# Designing an antibody Fv against YscG

The target is YscG, a type 3 secretion system chaperone from Yersinia enterocolitica.

Target sequence: MKYKLNVLLAEIALIGTGNHCHEEANCIAEWLHLKGEEEAVQLIQLSSLMNRGDYASALQQGNKSTYPDLEPWLALCEYRLGLGNALESRLNRLATSQDPRIQTFVNGMKEQLKT

Starting Fv, numbered sequentially along each chain: VH: EVQLVESGGGLVQPGGSLRLSCAASGFNFSKAFMNWVRQAPGKGLEWVGEILVMPFGYTTHYAESVKGRFTISRDDSKNSLYLQMNSLKTEDTAVYYCARDPIPQLKSNKGKNPYDPWGQGTTVTVSS VL: DIVMTQTPLSLSVTPGQPASISCKSSQSLEDEDGNKFINWVLQKPGQSPQRLIYEASNRASGVPDRFSGSGSGTDFTLKISRVEAEDVGVYYCMQLKKLWTFGQGTKLEIK

Backbone model:
Amino acid sequence: MKYKLNVLLAEIALIGTGNHCHEEANCIAEWLHLKGEEEAVQLIQLSSLMNRGDYASALQQGNKSTYPDLEPWLALCEYRLGLGNALESRLNRLATSQDPRIQTFVNGMKEQLKT
Amino acid sequence: EVQLVESGGGLVQPGGSLRLSCAASGFNFSKAFMNWVRQAPGKGLEWVGEILVMPFGYTTHYAESVKGRFTISRDDSKNSLYLQMNSLKTEDTAVYYCARDPIPQLKSNKGKNPYDPWGQGTTVTVSS
Amino acid sequence: DIVMTQTPLSLSVTPGQPASISCKSSQSLEDEDGNKFINWVLQKPGQSPQRLIYEASNRASGVPDRFSGSGSGTDFTLKISRVEAEDVGVYYCMQLKKLWTFGQGTKLEIK
């Protein structure tokens, strides 16, 4: 199996955001932007903001995108920020997903919210 | 019933170490952002730090006053939250609470118990 | 860090009289959608803190309607229209826009 350079760099950047290497991850994201890899750019930027505790900026920026793989992360931001109406709306929309991982996430979140 | 029970507090000398535990029950611990908050005698609440959940790599954040000295960890299989405190100072004397993030208020959960799930606290005294 | 400044730090009130507590943040607690990332909590004597007001102005379940919250931007207020004996305790504002920070607390006492 052959790895594309862009995929490897995105994975390295995400690891960097979890290890306080935000400037380095941003440099990778800027290069990926020049290459048109906008989903990876959004994921890296979202991950960097959340790992710096800036959940409000992460949610605001993530809401401007249409990438389905970010949805659970945005729901967790809404949970952390106490945004109950937004969270409920998002979970109800995600409840119709065909992805078993999304279904598992939604069910776990709804159970948590009942307490 | 939602419960958080802190333990591990005690008397320790400056420069010493202490490990606090928080046992959680009655909710899905693995989906909850967890916090440590402390309250020095006669003083207000001070946030100590947080630990995120597995999708975020269990990332931790700390107040500047404890950064580099305290470490938060969790074991989702044991529904347990931990605070490792090293290089303790007299100003670390406080009651330490573990706290789940407040449950967001939804239309579907109106009328539920209004309290945030905090523990009763465990006392740490740092003195010579 | 977002610094939260409460005034007053202590408040002594005759039962039945109103009370007002101010909280000022070092940064805006709003986003572009007008969400307000501030809660008010009450710590009664010998108890853990409990949520009173969420999102600046919404009462948590079971909180009497004599409690109200208001404000925007960096300036927020908690009001009690008629203080009762059970309202004794320390009131904190807290922000959750970023890493949690609390105001210094306002101790409410009965005259």

All structures and binding outcomes here are computed predictions, not measurements.

## The CDR3 loops and their surroundings

Candidate 1 is VH Glu50Val/Ile103Phe/Lys107Arg with VL Leu96Trp. In the starting design, our template, VH Glu50 bonds to target Tyr55 and Arg80, VH Ile103 touches Tyr79 and Leu113, VH Lys107's backbone bonds to Glu88, and VL Leu96 meets Arg80 and Leu81. (Residues without a chain label are the target's.) Can this variant out-bind the template?

Result: No, it is predicted to fall short. The pose shifts, VH Phe103 and Arg107 settle against target Gly82, and VH Val50 holds nothing. Abandoning Arg80 may contribute.

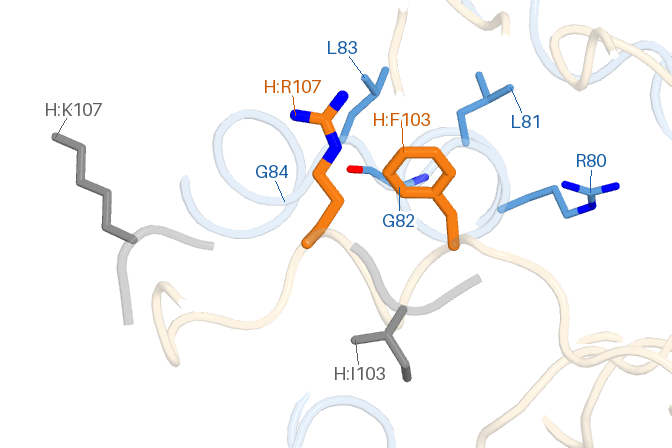
VH Ile103Phe/Lys107Arg near target Leu81 and Gly82, with old side chains gray (overlaid on the new pose), new ones orange and target residues blue. Throughout, dashed lines are the polar contacts of just the one model drawn; the text goes by what most predictions agree on, which may be fewer bonds.

Candidate 2 is VH Leu52Met/Ile103Leu/Gln105Glu with VL Lys98Asp. The old residues respectively touch Tyr55, contact Tyr79 and Leu113, graze Gly84 and Asn85, and bond to Arg80. Is the effect enhancing, neutral or detrimental?

Result: Slightly detrimental to predicted affinity. The pose shifts, and VL Asp98 lies near Asp54, suggesting charge repulsion.

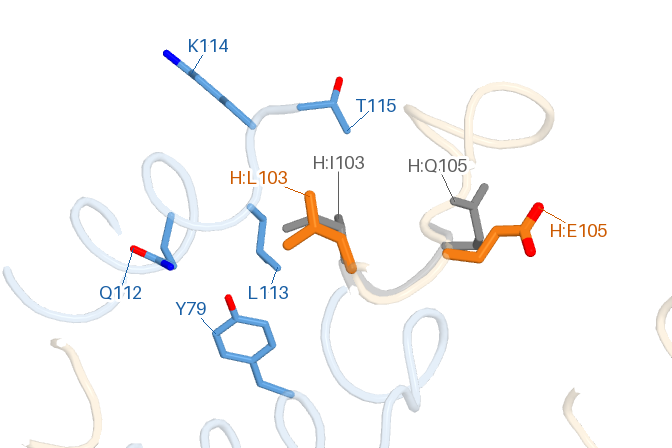
VH Ile103Leu/Gln105Glu near target Tyr79 and Thr115.

Candidate 3 is VH Glu50Phe/Ile103Ser/Ser108Arg/Lys112Trp. The first three positions engage Arg80, Tyr79 and Glu88 respectively; the fourth has no steady partner. True or false: binding changes very little?

Result: False; predicted binding deteriorates sharply. No reliable pose emerges, so contacts cannot explain why.

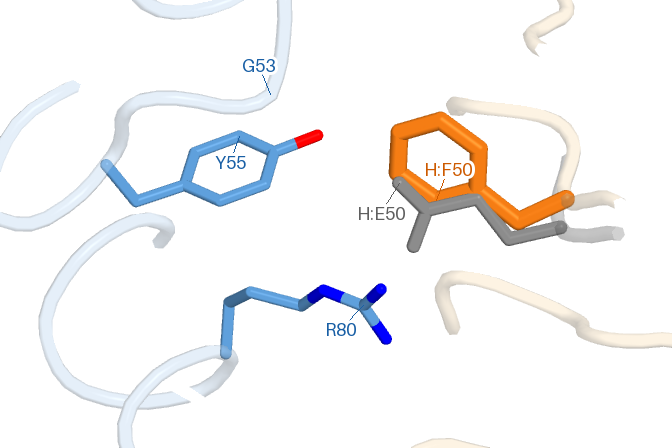
VH Glu50Phe with target Tyr55 and Arg80.

Candidate 4 is VH Asn28Tyr with VL Leu96Glu. The old backbones bond to Gln112 and Arg80 respectively, and the leucine touches Leu81. Would this swap be an upgrade?

Result: Yes, a predicted upgrade, and it becomes the template. In a shifted pose, VH Tyr28 rests on Thr115, VH Lys31 bonds to Lys114's backbone, and VL Glu96 only grazes Leu81. A better hold on the target's C-terminus may help, though neither substitution is isolated.

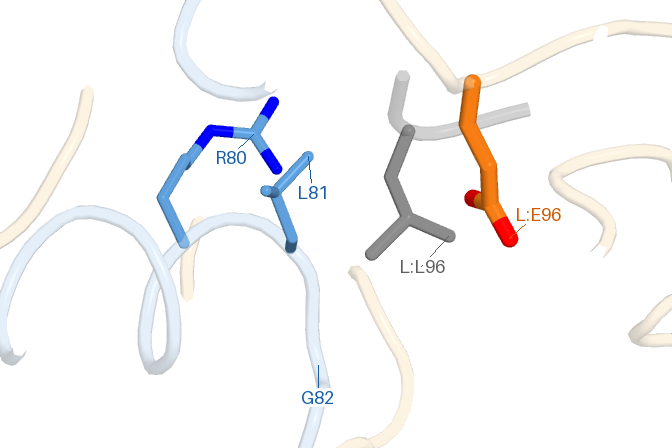
VL Leu96Glu near target Arg80 and Leu81.

## CDR-H2 and CDR-H3 around target Tyr79

Candidate 5 is VH Pro55Met/Leu106Ser. The proline touches Gln112, and the leucine Gly84 and Leu113. Can it out-bind the template?

Result: Yes, in the prediction it can, and both substitutions carry forward. VH Met55 spreads across Leu76, Tyr79, Gly108, Met109 and Gln112, while VH Ser106 hydrogen-bonds to Glu88. Covering that largely hydrophobic patch plausibly helps, as may the new bond.

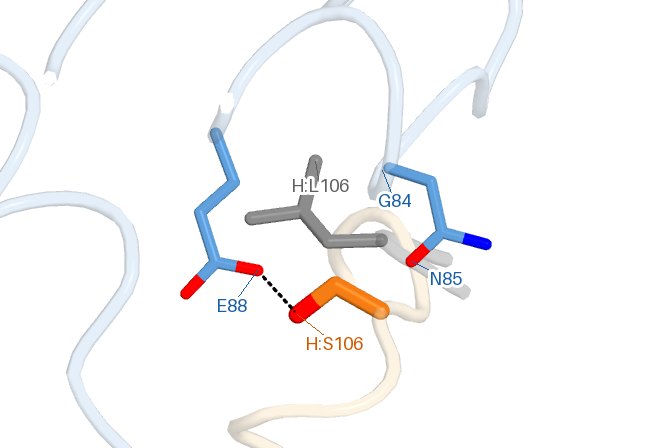
VH Leu106Ser near target Gly84, Asn85 and Glu88.

Candidate 6 is VH Met55Leu/Ser106Leu with VL Phe37Tyr/Trp100Pro. The VH residues make the contacts just described; VL Phe37 touches Leu81 and Leu83, and VL Trp100 nothing steadily. Enhancing, neutral or detrimental?

Result: Slightly enhancing, as modelled, making this the template. VH Leu55 keeps most of the patch, the restored VH Leu106 trades a hydrogen bond for packing against Leu113, and VL Tyr37 adds Ala56. Snugger packing may explain the shared gain.

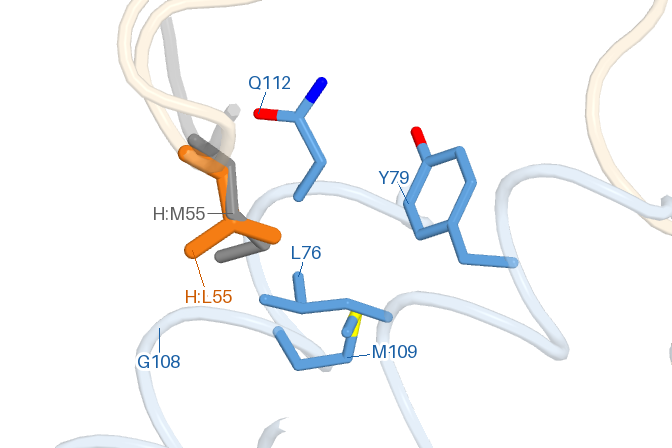
VH Met55Leu near target Leu76, Tyr79 and Met109.

Candidate 7 is VH Phe56Met/Ile103Leu. The phenylalanine lies against Leu76, Tyr79 and Arg80; the isoleucine brushes Leu113 and Thr115. True or false: binding hardly changes?

Result: True, by prediction. VH Met56 keeps Leu76 and Tyr79, and VH Leu103 reaches Tyr79, so these hydrophobic replacements seem adequate.

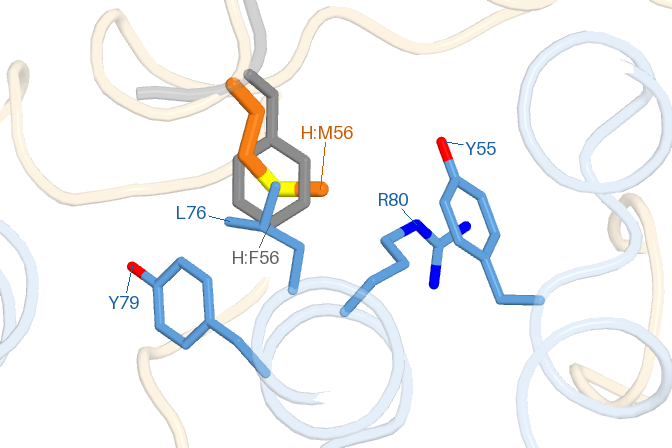
VH Phe56Met near target Leu76, Tyr79 and Arg80.

Candidate 8, VH Phe56Met/Lys110Pro, replaces that same phenylalanine and a CDR-H3 lysine with no steady contact. Would that be an upgrade?

Result: No, a predicted downgrade. VH Met56 now retains only Leu76. Since methionine is tolerated in candidate 7, suspicion falls on the proline, which may distort its loop.

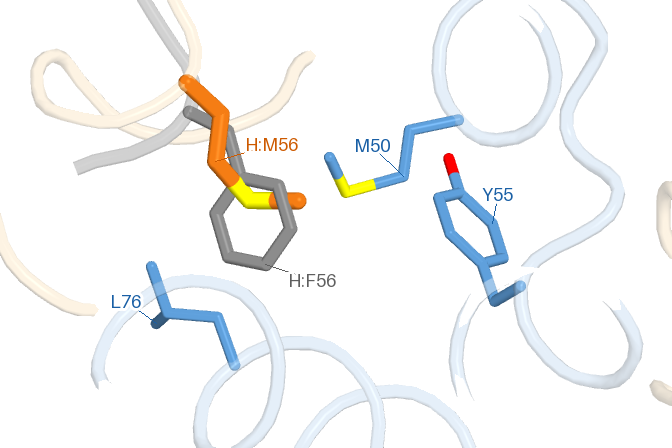
VH Phe56Met near target Met50, Tyr55 and Leu76.

Candidate 9 is VH Pro104Met with VL Glu55Asn. The proline sits against Tyr79, Gly82 and Leu113; the CDR-L2 glutamate skims Gly82 and Leu83. Can it out-bind the template?

Result: No, the prediction is a tie. VH Met104 exchanges Leu113 for Gly84 and Leu87, apparently an even trade, while VL Asn55 loses only marginal contact.

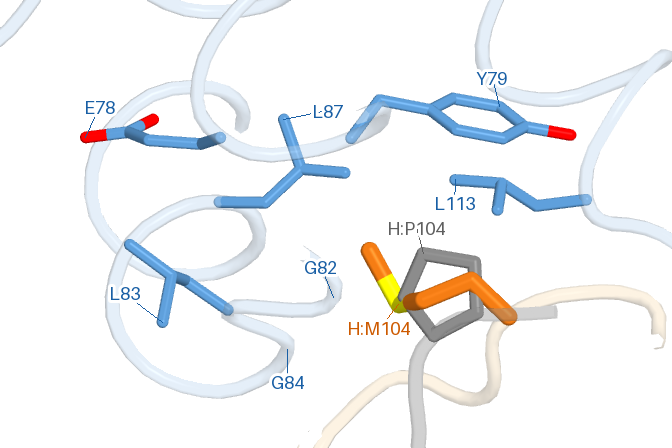
VH Pro104Met near target Tyr79, Gly82 and Leu87.

Candidate 10, VH Pro104Ala/Gln105Ser, shrinks that proline and a glutamine that grazes Gly84 and Asn85. Enhancing, neutral or detrimental?

Result: Neutral for computed affinity. VH Ala104 keeps only Tyr79, but a salt bridge from VH Asp101 to Arg80 may compensate.

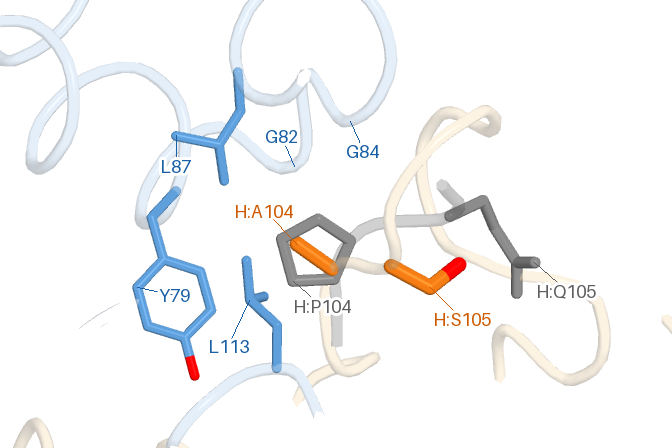
VH Pro104Ala/Gln105Ser near target Tyr79 and Gly84.

## Around target Arg80

Candidate 11 is VH Phe33Val/Glu50Trp. The CDR-H1 phenylalanine contacts Tyr79 and Arg80, and the CDR-H2 glutamate salt-bridges Arg80. True or false: binding changes very little?

Result: True, as modelled. VH Val33 scarcely reaches the target, but VH Trp50 lies against Tyr55 and Arg80. Its broad ring may make up for the salt bridge.

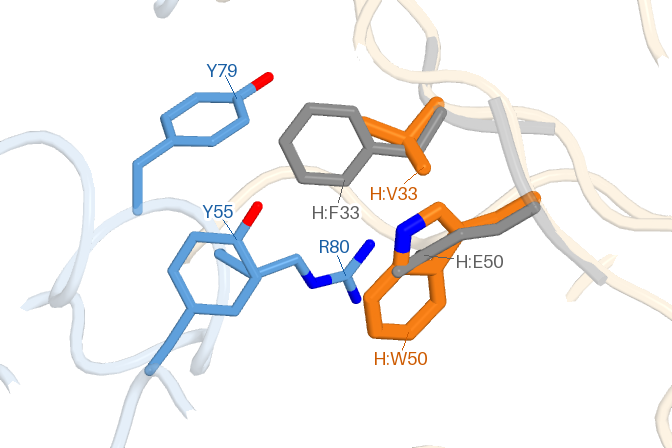
VH Phe33Val/Glu50Trp near target Tyr55, Tyr79 and Arg80.

Candidate 12 is VH Phe56Met with VL Tyr37Phe. The first old ring touches Leu76, Tyr79 and Arg80, the second Ala56, Leu81 and Leu83. Would swapping them out be an upgrade?

Result: No, more of a wash in predicted binding. VH Met56 keeps all three partners and adds Tyr55, while VL Phe37 keeps both leucines. The tyrosine hydroxyl appears dispensable.

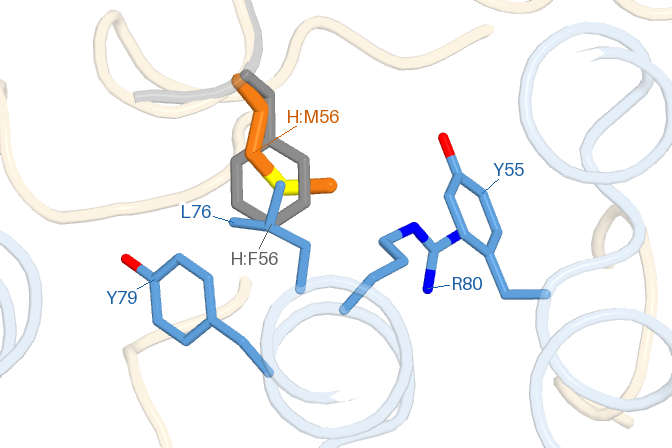
VH Phe56Met near target Tyr55, Leu76, Tyr79 and Arg80.

Candidate 13 is VH Leu52Tyr/Val53Pro, in CDR-H2. The leucine rests on Arg80; the valine brushes Gln112. Can it out-bind the template?

Result: No, it is predicted to fall far short. VH Tyr52 gains hydrogen bonds to Tyr55 and Arg80, yet VH Leu55 loses Leu76 and VH Phe56 loses Arg80. Added bulk or the proline's rigidity may disturb the loop's packing.

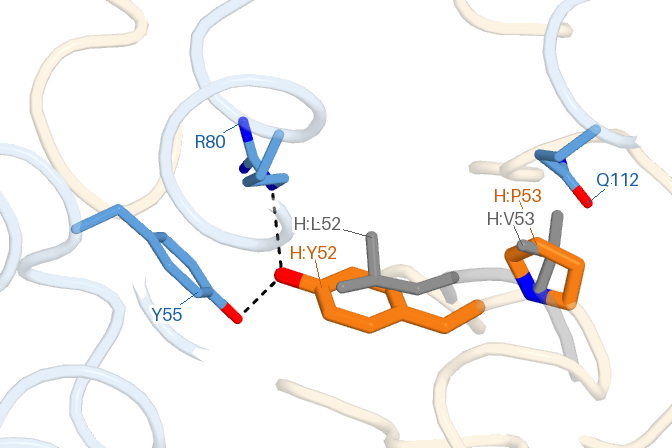
VH Leu52Tyr/Val53Pro near target Tyr55, Arg80 and Gln112.

## The CDR1 loops and the CDR-H3 flank

Candidate 14 is VH Lys31Glu with VL Glu32His. The lysine salt-bridges Glu111, bonds to the backbones of Glu111 and Lys114, and contacts Gln112. The glutamate touches Gln60 and salt-bridges Lys64. Enhancing, neutral or detrimental?

Result: Strongly detrimental to predicted affinity. VH Glu31 merely grazes Tyr79 and Gln112, and VL His32 keeps only Gln60. Both salt bridges vanish, and charge reversal near Glu111 probably contributes.

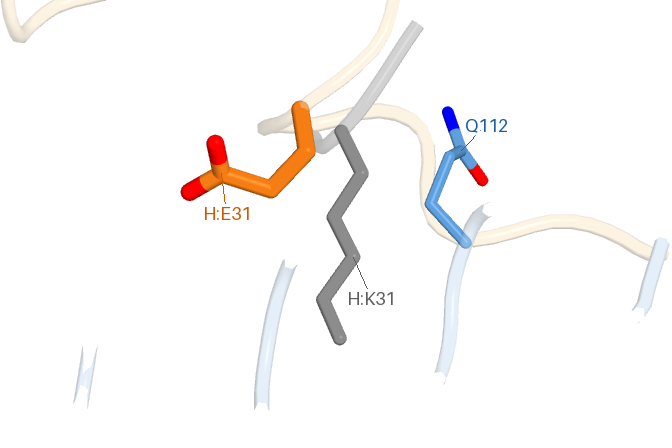
VH Lys31Glu near target Gln112.

Candidate 15 is VH Val53His/Leu106Ile. The valine skims Gln112; the leucine touches Gly84, Glu88 and Leu113. True or false: binding hardly changes?

Result: True, by prediction. VH Ile106 preserves those contacts, and VH His53 hydrogen-bonds to Tyr79. Losing the Lys64 salt bridge may offset that gain.

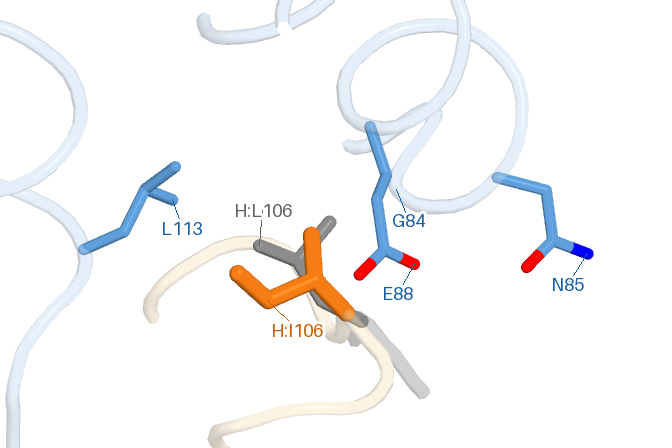
VH Leu106Ile near target Gly84, Glu88 and Leu113.

Candidate 16 is VH Pro102Phe/Gln105Lys. The proline has no steady partner, and the glutamine brushes Gly84 and Asn85. Would this be an upgrade?

Result: No, a predicted wash. VH Phe102 reaches Gly82 and VH Lys105 stays peripheral, apparently adding little.

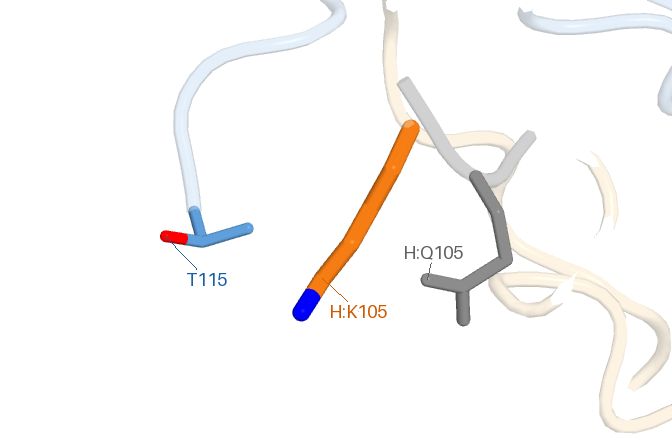
VH Gln105Lys near target Thr115.

Candidate 17 is VH Pro104Asn with VL Tyr37His. The proline contacts Tyr79, Gly82 and Leu113; the tyrosine covers Ala56, Leu81 and Leu83. Can it out-bind the template?

Result: No, modelled binding falls far short. The pose shifts, both new residues scarcely reach the target, and CDR-H3 loses contacts with Glu88. Polar side chains probably suit these hydrophobic surfaces poorly, though the two effects cannot be separated.

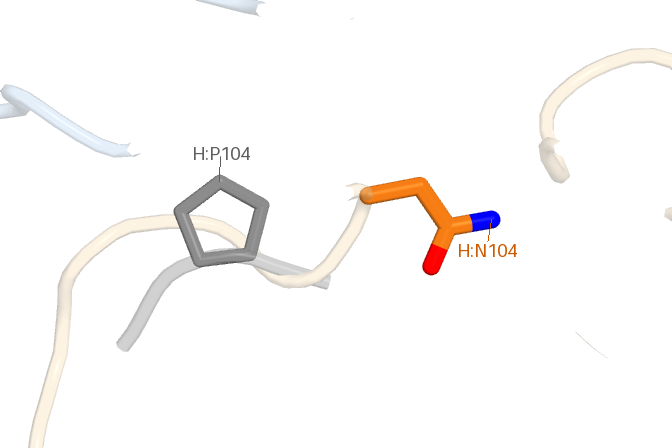
VH Pro104Asn, with no target residue close enough to draw.

Candidate 18 is VH Ser108Arg with VL Lys97Tyr. The serine's backbone bonds to Glu88, and the lysine touches Ala56. Enhancing, neutral or detrimental?

Result: Neutral, as computed. VH Arg108 bonds to Gly84 and Asn85 through its backbone, and VL Tyr97 retains Ala56. Neither contact seems to demand a particular side chain.

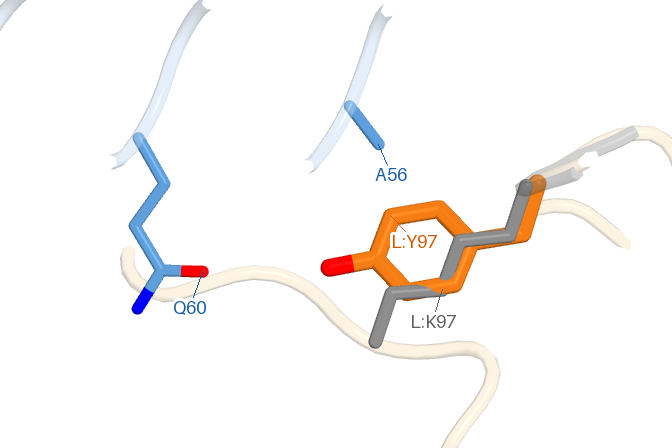
VL Lys97Tyr near target Ala56 and Gln60.

Candidate 19 is VH Lys31Pro/Lys107Tyr. The first lysine holds Glu111, Gln112 and Lys114; the second's backbone bonds to Glu88. True or false: binding changes very little?

Result: False; predicted binding deteriorates. VH Tyr107 preserves its backbone bond, whereas VH Pro31 contacts Tyr79 and Gln112 but loses Glu111 and Lys114. As in candidate 14, the missing lysine amine is a likely cause.

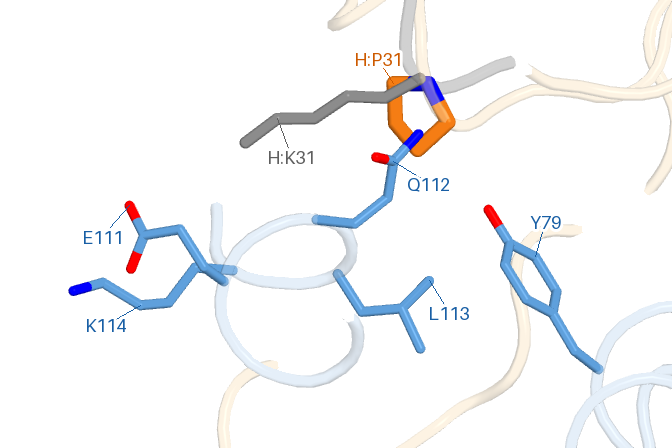
VH Lys31Pro near target Glu111, Gln112 and Lys114.

## The whole interface

Candidate 6 is the best overall, predicted to bind far better than the start. It carries VH Asn28Tyr/Pro55Leu and VL Phe37Tyr/Leu96Glu/Trp100Pro.

Final Fv: VH: EVQLVESGGGLVQPGGSLRLSCAASGFYFSKAFMNWVRQAPGKGLEWVGEILVMLFGYTTHYAESVKGRFTISRDDSKNSLYLQMNSLKTEDTAVYYCARDPIPQLKSNKGKNPYDPWGQGTTVTVSS VL: DIVMTQTPLSLSVTPGQPASISCKSSQSLEDEDGNKYINWVLQKPGQSPQRLIYEASNRASGVPDRFSGSGSGTDFTLKISRVEAEDVGVYYCMQEKKLPTFGQGTKLEIK

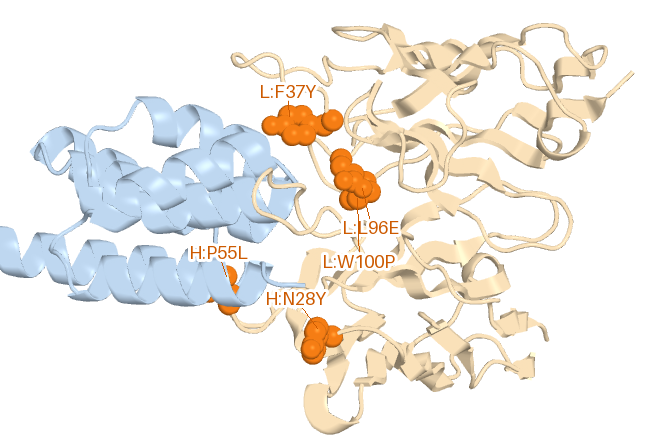
The final complex, target pale blue and binder pale orange, with side chains that differ from the start as orange spheres.

So what does YscG want? Because substitutions come in groups, each preference is an inference. The predictions favor hydrophobic cover over Leu76, Tyr79 and Met109, with leucine or methionine at VH 55 and phenylalanine or methionine at VH 56. They also favor a nonpolar residue at VH 104, and tyrosine or phenylalanine at VL 37 against Leu81 and Leu83.

Near the target's C-terminus they favor lysine at VH 31, with VH Tyr28 on Thr115. Arg80 accepts glutamate at VH 50, or tryptophan when paired with VH Val33. Leucine and isoleucine both serve at VH 106, while VH 107 and 108 hold Glu88 through their backbones.

The predictions argue against removing VH Lys31, making VH 104 and VL 37 polar together, or placing an acid beside Asp54. They also disfavor VH Leu52Tyr/Val53Pro and probably VH Lys110Pro, which suggests that loop shape can matter more than extra hydrogen bonds.